An asparagine flanked by small and oily side chains on a short helix marked the site on this target, a YCII-related domain-containing protein from Betaproteobacteria. The binder was a 77-residue helical minibinder. Nothing was measured in a lab: the structures were predicted, and each effect was judged by computation.

Target sequence: MIFAVRFHDRPDQLALRNAFLQTHLDWLAQHRDMIPIAGSLREAPNEGAVGGLWIVRAADRAEVEALIQTDPFWTQGLRERVEIHSWHRAFDDPVTL

Starting binder: SMSEEEKERIFELFRMAIDGELDSPEEFAEARRLLKIYVKDQMSGFSEQTIRFVLNYIDSLNEEELEKFLKEMGYSQ

A model of the two together, with the target as the first chain:
């Protein structure tokens, strides 16, 4: 199944985020088969991140929740809350970015 | 923590970073010192270990990396 995962970060924690960013990127690189698409969300391109958006391949919601709990951004308390929804393609064509 | 004068100064240093006006080693040393105080104040409720990791990360930045970080902090104000 495919899930969309949206994170909302705690405000005013860009120092925390930047300190753990490389650790987070290394973790994402190790999970590319489950998380083929990941990125930060920003109010504008030059501004600091306010959250993140992932597209996740998983069997169910519980597997997505277990995955999130191993991410350094989660374990160090950067994420204030998360939204997890099943994601369904509008078209049958393969999606690339 | 942080005095009103220190707060005014770190916000000035954020603006200077955005405008490309940070030039001297003295300004970068001052910015690093005040940034650590500022960030520690914003991390109320985090563990001492996590705070120390973040402050050590700030100490590890060279001047170019520090300027980029100051810009990002300034845009978030």
């Amino acid at each position: 199944m495919i899930f969309a995962v949206r994170f909302h970060d705690r405000p005013d924690q860009l120092a925390l985020r930047n300190a753990f960013l490389q650790t987070h990127l290394d973790w994402l690189a190790q999970h590319r088969d489950m998380i083929p698409i990941a990125g930060s969300l920003r109010e504008a391109p030059n501004e600091g991140a306010v959250g993140g958006l992932w597209i996740v391949r998983a069997a169910d919601r519980a597997e997505v929740e277990a995955l999130i709990q191993t991410d350094p951004f989660w374990t160090q308390g950067l994420r204030e809350r998360v939204e997890i929804h099943s994601w369904h393609r509008a078209f049958d064509d393969p999606v690339t970015l | 923590s942080m005095s009103e004068e220190e707060k005014e100064r770190i916000f000035e240093l954020f603006r200077m970073a955005i405008d490309g006006e940070l030039d001297s080693p003295e300004e970068f040393a001052e910015a690093r010192r005040l940034l650590k105080i500022y960030v520690k104040d914003q991390m109320s409720g985090f563990s001492e270990q996590t705070i120390r990791f973040v402050l050590n990360y700030i100490d590890s930045l060279n001047e170019e990396e520090l300027e980029k970080f100051l810009k990002e902090m300034g845009y978030s104000q």

That asparagine was the target's Asn18, in a helix with Leu14, Ala15, Leu16, Ala19 and Phe20. The binder met it and the neighbouring loops with helix 2 (Val39, Gln42, Met43), a loop (Phe46), helix 3 (Thr50, Phe53, Val54, Tyr57) and helix 4 (Phe69, Glu72, Met73). Every replacement below was in the binder, and each mutant was built on and compared with the template, meaning the best design so far.

The first mutant combined Gln42→Tyr and Tyr57→Lys. Gln42 had made a backbone hydrogen bond to target Gln13, while Tyr57 lay against target Asn18 and Ala19. The predicted effect was strongly negative, and no reliable complex emerged. A flexible, charged lysine may have been a poor substitute for a ring over Ala19, though the bulkier residue at 42 could also have been responsible.

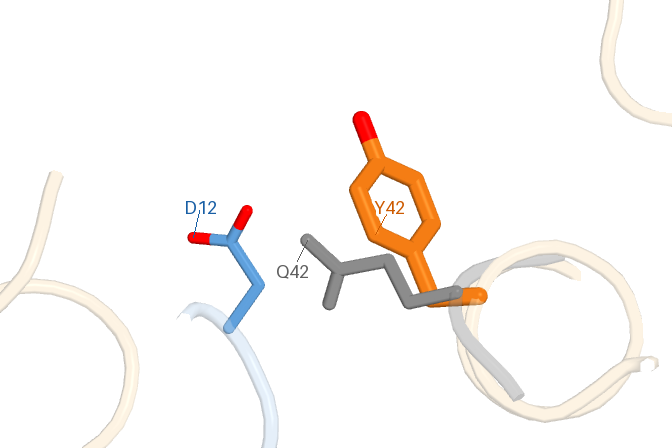
Gln42→Tyr near target Asp12, with the old side chain in gray, the new one in orange and the target in blue. In every panel, a dashed line is a polar contact in that particular model; the text counts only contacts that most of the models share.

Phe46→Ala came with Phe69→Ile. The loop phenylalanine had rested on target Arg10, Gln13 and Leu16, and the helix 4 one on target Ala15 and Asn18. This pair had a negative predicted effect. Ala46 made no lasting contact and Ile69 kept only Ala15, although binder Thr50 reached target Phe20 and binder Gln77 hydrogen-bonded to target Asp12. Those additions apparently could not make up for the surface two rings had covered.

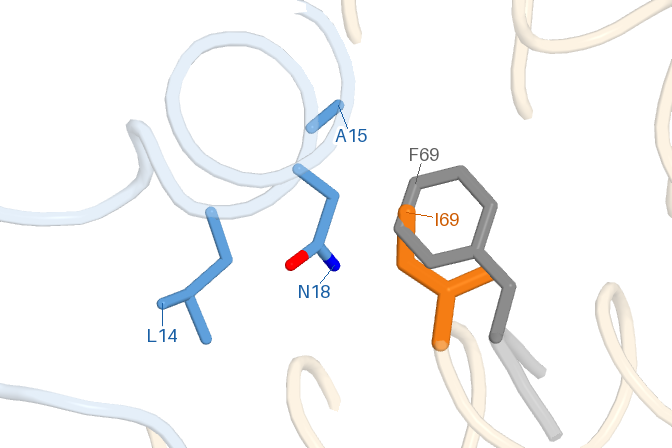
Phe69→Ile beside target Leu14, Ala15 and Asn18.

Next were Ser44→Asn, at a loop position that only grazed target Arg10, and Glu72→Asn, where the glutamate had hydrogen-bonded to target Asn18 and touched target Gly48. The effect was predicted to be negative. Asn44 stayed marginal, and Asn72 merely brushed target Leu14 and Asn18. Losing reach or charge at 72 was a plausible cause.

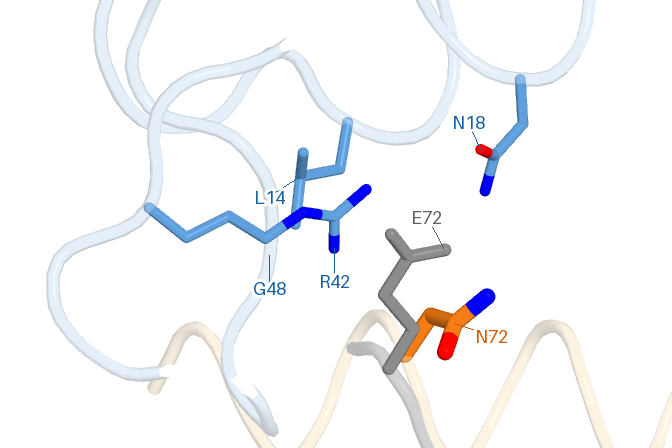
Glu72→Asn among target Leu14, Asn18, Arg42 and Gly48.

Glu72→Asp shortened that same partner of target Asn18 and Gly48, while Tyr75→Asp replaced a ring that skimmed target Asn46 and Glu47. The predicted effect was neutral, and the template stayed. Asp72 only grazed target Leu14, and Asp75 had no stable partner. The hydrogen bond to Asn18 thus looked dispensable, and negative charge near target Arg42 may have mattered more.

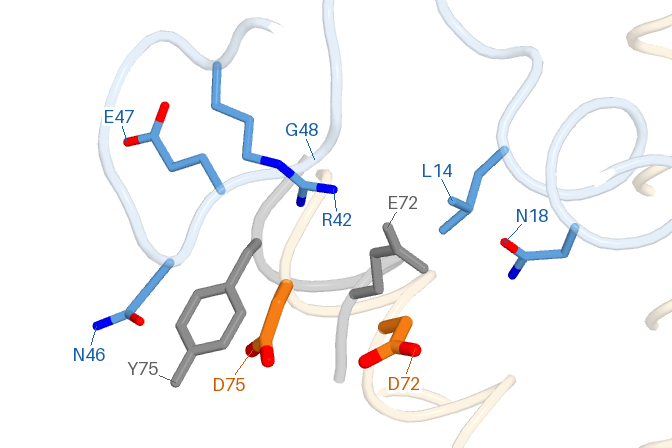
Glu72→Asp and Tyr75→Asp with target Asn18, Arg42, Asn46, Glu47 and Gly48.

Gln42→Ile and Phe69→Tyr altered the backbone partner of target Gln13 and the ring over target Ala15 and Asn18. Their predicted effect was negative. Yet Ile42 kept the backbone bond and leaned on target Asp12, while Tyr69 added target Leu14 and a hydrogen bond to the Ala15 backbone. The contacts did not explain this result.

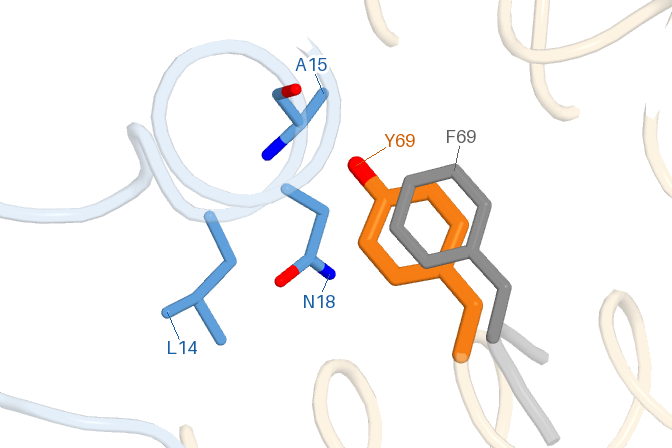
Phe69→Tyr beside target Leu14, Ala15 and Asn18.

Within helix 4, Phe69→Met was paired with Met73→Leu. The old residues had covered target Ala15 and Asn18, and target Leu14, respectively. The predicted effect was essentially nil, so neither was kept. Met69 held both of the ring's partners, while Leu73 made only faint contact with Leu14. Position 69 seemed not to need an aromatic side chain.

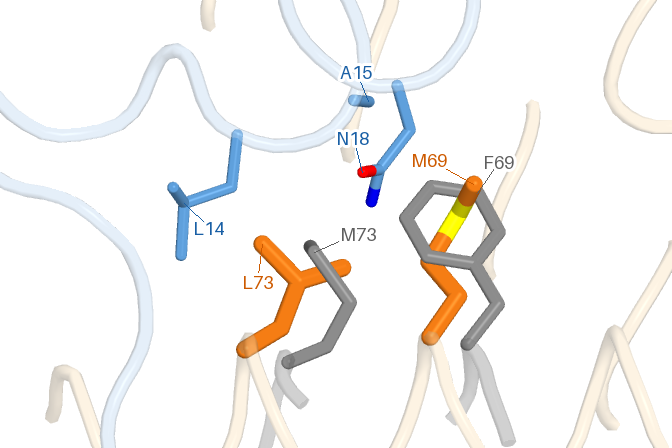
Phe69→Met and Met73→Leu with target Leu14, Ala15 and Asn18.

Another mutant carried Phe46→Tyr and Val54→Ile. Phe46 had sat against target Arg10, Gln13 and Leu16, and Val54 against target Ala15, Leu16 and Ala19. A large negative effect was predicted. Tyr46 hydrogen-bonded to Gln13 and kept Leu16 but left Arg10, and binder Gln42 lost its backbone bond to Gln13. Ile54 retained all of valine's partners. Either small addition, hydroxyl or methyl, may have disturbed a close fit.

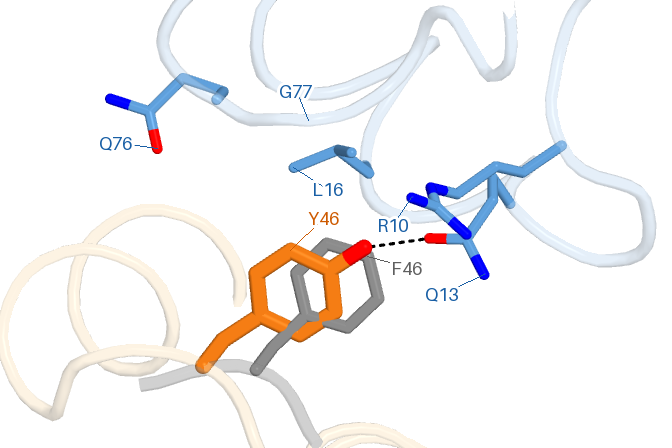
Phe46→Tyr among target Arg10, Gln13, Leu16, Gln76 and Gly77.

Phe46→Gln changed the same ring by target Arg10, Gln13 and Leu16, this time with Phe53→Trp, where phenylalanine had met target Ala19 and Phe20. The predicted effect was sharply negative, leaving the binder's placement uncertain. Polar glutamine probably covered Leu16 poorly, but the larger ring at 53 may have contributed.

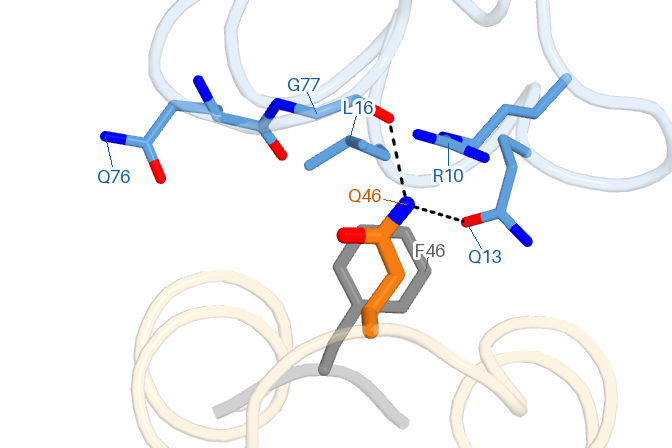
Phe46→Gln among target Arg10, Gln13, Leu16, Gln76 and Gly77.

Val54→Asn and Glu72→Met followed. Valine had faced target Ala15, Leu16 and Ala19, and glutamate target Asn18 and Gly48. Here the predicted effect was heavily negative, with no dependable bound arrangement. Position 54 was the likelier cause, since burying an amide against nonpolar side chains strips away its water without supplying new hydrogen bonds.

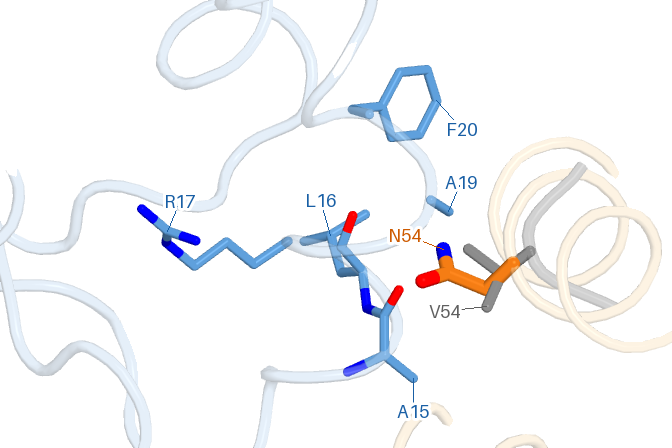
Val54→Asn laid onto the template's pose, with target Ala15, Leu16, Arg17, Ala19 and Phe20.

Val39→Phe and Phe69→Thr both changed residues that touched target Ala15, with Phe69 also reaching target Asn18. Together they had a strongly negative predicted effect, and the complex could not be modelled with confidence. Phenylalanine may have crowded the approach to Ala15, while short, polar threonine may have left it poorly covered.

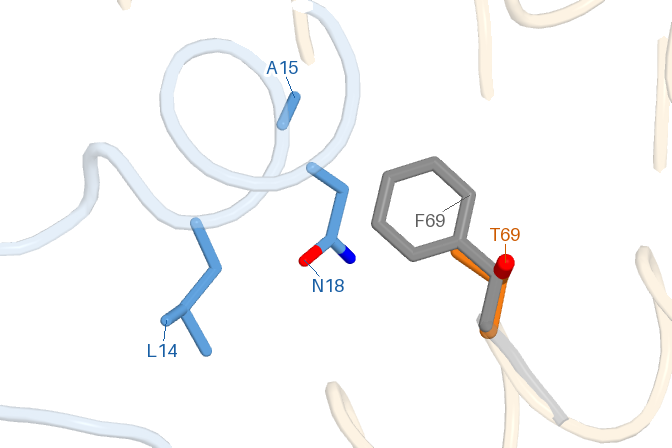
Phe69→Thr beside target Leu14, Ala15 and Asn18.

Met43→Asp was tried with Phe53→Trp. Methionine had lain on target Leu16, and phenylalanine on target Ala19 and Phe20. The predicted effect was negative by a wide margin, and no trustworthy pose remained. A carboxylate against leucine would be costly to bury, although its share could not be separated from tryptophan's.

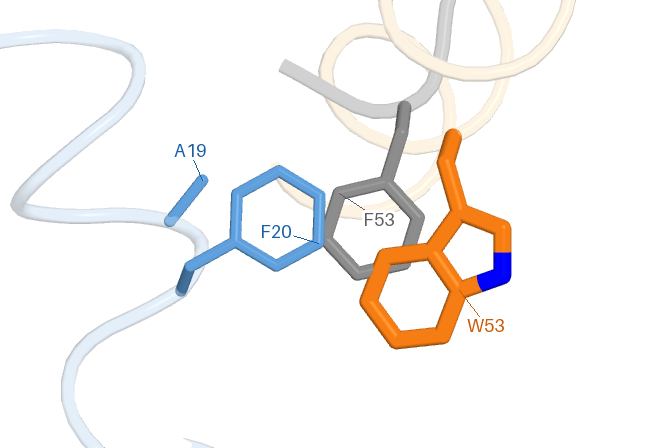
Phe53→Trp beside target Ala19 and Phe20.

Phe53→Trp then appeared with Tyr57→Met, replacing the helix 3 rings over target Ala19 and Phe20 and over target Asn18 and Ala19. The predicted effect came out negative. Both new residues kept those partners; Trp53 added a hydrogen bond to the Ala19 backbone, and Met57 reached target Ala15. The contacts offered no clear reason for the decline. Still, Trp53 could be accommodated here, which cast more suspicion on its earlier companions, Gln46 and Asp43.

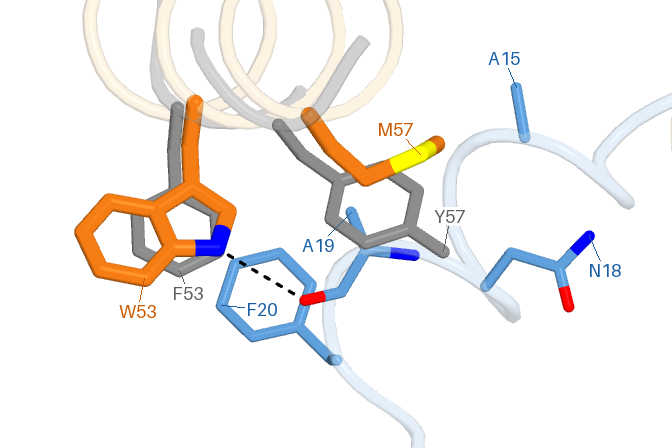
Tyr57→Met and Phe53→Trp with target Ala15, Asn18, Ala19 and Phe20.

Val54→Trp enlarged the residue facing target Ala15, Leu16 and Ala19, and Phe69→Ser shrank the one on target Ala15 and Asn18. The result was a large negative predicted effect, without a convincing complex. An indole probably could not fit in valine's space, and serine offered little nonpolar surface.

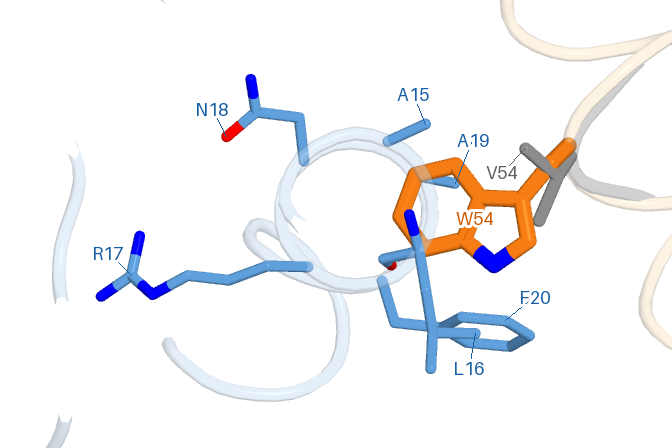
Val54→Trp laid onto the template's pose, with target residues Ala15 through Phe20.

Gln42→Tyr and Thr50→Tyr replaced two hydrogen-bonding residues, the first linked through backbone to target Gln13 and the second to target Gln76. Their effect was predicted to be strongly negative, and the binder found no well-defined position. Excess bulk at either site was a reasonable guess.

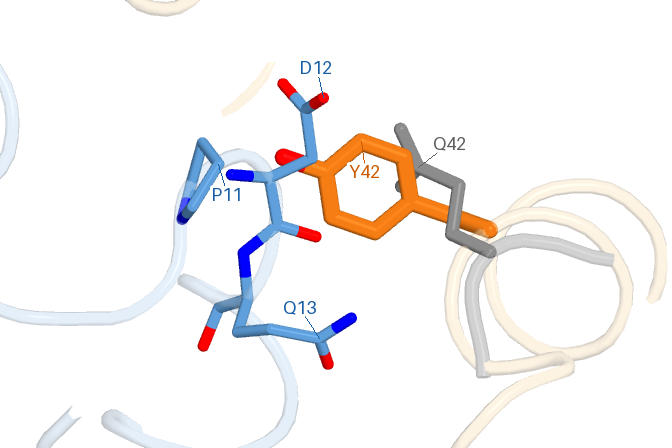
Gln42→Tyr laid onto the template's pose, with target Pro11, Asp12 and Gln13.

Ser44→Asp accompanied Thr50→Trp. Serine had lightly touched target Arg10, and threonine had bonded to target Gln76. The predicted effect was again very negative, with the pose unresolved. Both mutants with a large ring at 50 had now behaved this way, suggesting limited room there, though neither isolated that replacement.

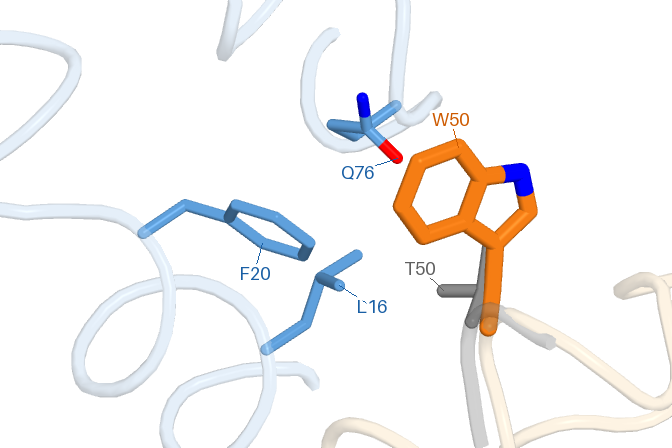
Thr50→Trp near target Leu16, Phe20 and Gln76.

Gln49→Lys was combined with Phe69→Leu. Gln49, in helix 3, had no regular target partner, whereas Phe69 lay on target Ala15 and Asn18. The predicted effect was positive, and this mutant became the template, carrying both replacements forward. Lys49 also lacked a steady contact, Leu69 only brushed target Leu14, Ala15 and Asn18, and binder Val54 lost target Ala19. The contacts did not account for the gain, which might have come from an easier fit at 69 or the added charge at 49.

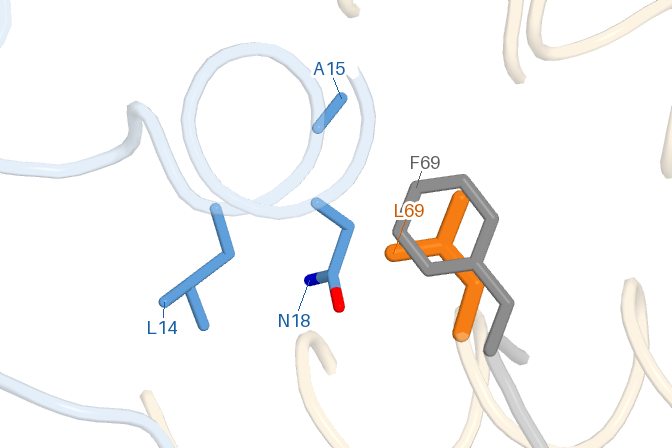
Phe69→Leu beside target Leu14, Ala15 and Asn18.

On that template came Gln42→Ala and Tyr57→His. Gln42 here touched target Asp12 besides its backbone bond to target Gln13, and Tyr57 covered target Asn18 and Ala19. A positive effect was predicted, and both replacements entered the template. Ala42 kept the backbone bond, while His57 kept tyrosine's partners and hydrogen-bonded to Asn18, as binder Glu72 gave up its own bond to that residue. Binder Met43 settled onto target Leu16, and binder Val54 regained Ala19. Smaller side chains may have let the helices seat better, with imidazole suiting the asparagine's amide, but neither replacement could be credited alone.

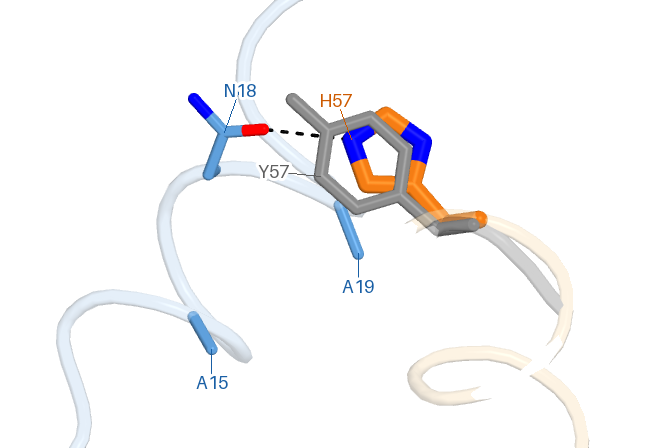
Tyr57→His beside target Ala15, Asn18 and Ala19.

Ile58→Phe was paired with Leu69→Val. Ile58, in helix 3, had just grazed target Ala15, while Leu69 now rested on target Ala15 and Asn18. The predicted effect was negative. Phe58 took up both those partners, but Val69 scarcely reached Asn18. Valine was perhaps too short, or its branching near the backbone unsuitable, and the new ring did not appear to compensate.

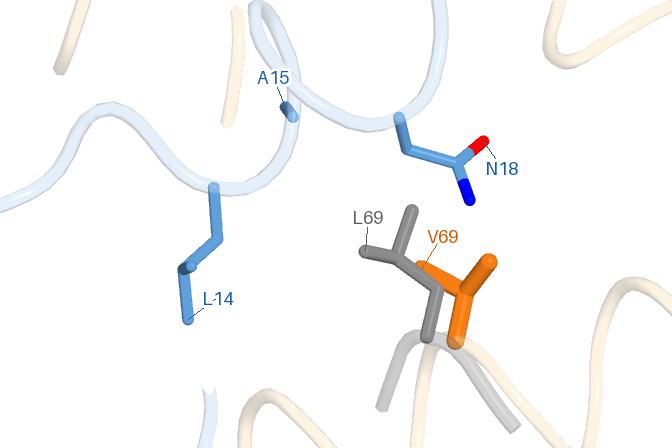
Leu69→Val beside target Leu14, Ala15 and Asn18.

His57→Phe came with Leu69→Trp. Histidine had bonded to target Asn18 and covered it and target Ala19, and leucine had touched target Ala15 and Asn18. The predicted effect was neutral, leaving the template unchanged. Phe57 held only Ala19 and Trp69 kept leucine's partners, while binder Glu72 recovered its bond to Asn18 and binder Met73 reached Ala15. One hydrogen-bond partner for Asn18 seemingly stood in for another.

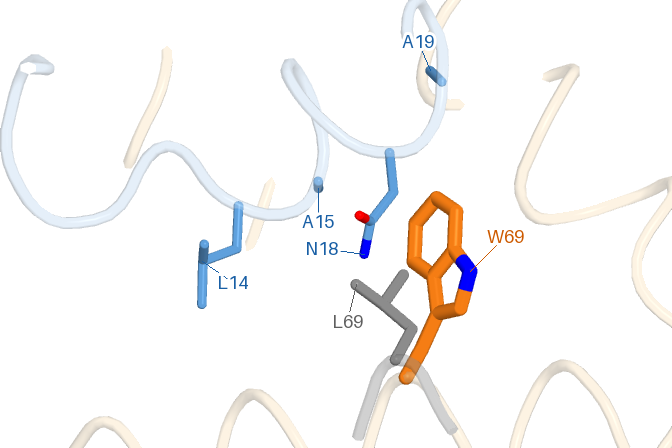
Leu69→Trp with target Leu14, Ala15, Asn18 and Ala19.

The best design overall therefore carried Gln42→Ala, Gln49→Lys, Tyr57→His and Phe69→Leu. Relative to the start, their combined predicted effect was strongly positive, and the interface was modelled with confidence.

Final binder: SMSEEEKERIFELFRMAIDGELDSPEEFAEARRLLKIYVKDAMSGFSEKTIRFVLNHIDSLNEEELEKLLKEMGYSQ

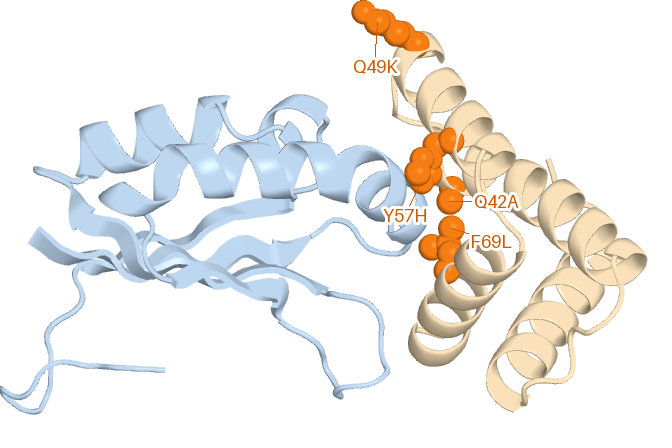
The whole final complex, with the target in pale blue, the binder in pale orange and the side chains that differ from the start as orange spheres.

For this target, the predictions favored a close, nonpolar cover over its helix: binder Val39 on target Ala15, Met43 on target Leu16, Phe53 on target Ala19 and Phe20, Met73 on target Leu14, and a compact Val54 amid target Ala15, Leu16 and Ala19. In the binder's loop, they favored plain phenylalanine at 46, against target Arg10, Gln13, Leu16 and Gly77. Binder position 69 accepted leucine, methionine, phenylalanine or tryptophan, while every mutant with a hydroxyl or beta-branched side chain there fell behind.

Around that core, the favored design had a small Ala42 with a backbone bond to target Gln13, a short, polar Thr50 for target Gln76, and a ring at 57, where histidine also bonded to target Asn18. An acid suited position 72, with Glu72 forming a salt bridge to target Arg42. At the rim, binder Tyr38 hydrogen-bonded to target Asp12, binder Tyr75 lay on target Asn46 and Glu47, and binder Ser76 bonded to the backbone of target Gly48.

Because replacements always came in pairs, rules for single positions remained inferences. With that caveat, the predictions argued against large rings at binder positions 39, 42, 50 and 54, tryptophan at 53, and polar or charged side chains at 43, 46 and 54, and they favored a snug fit over simply adding contacts.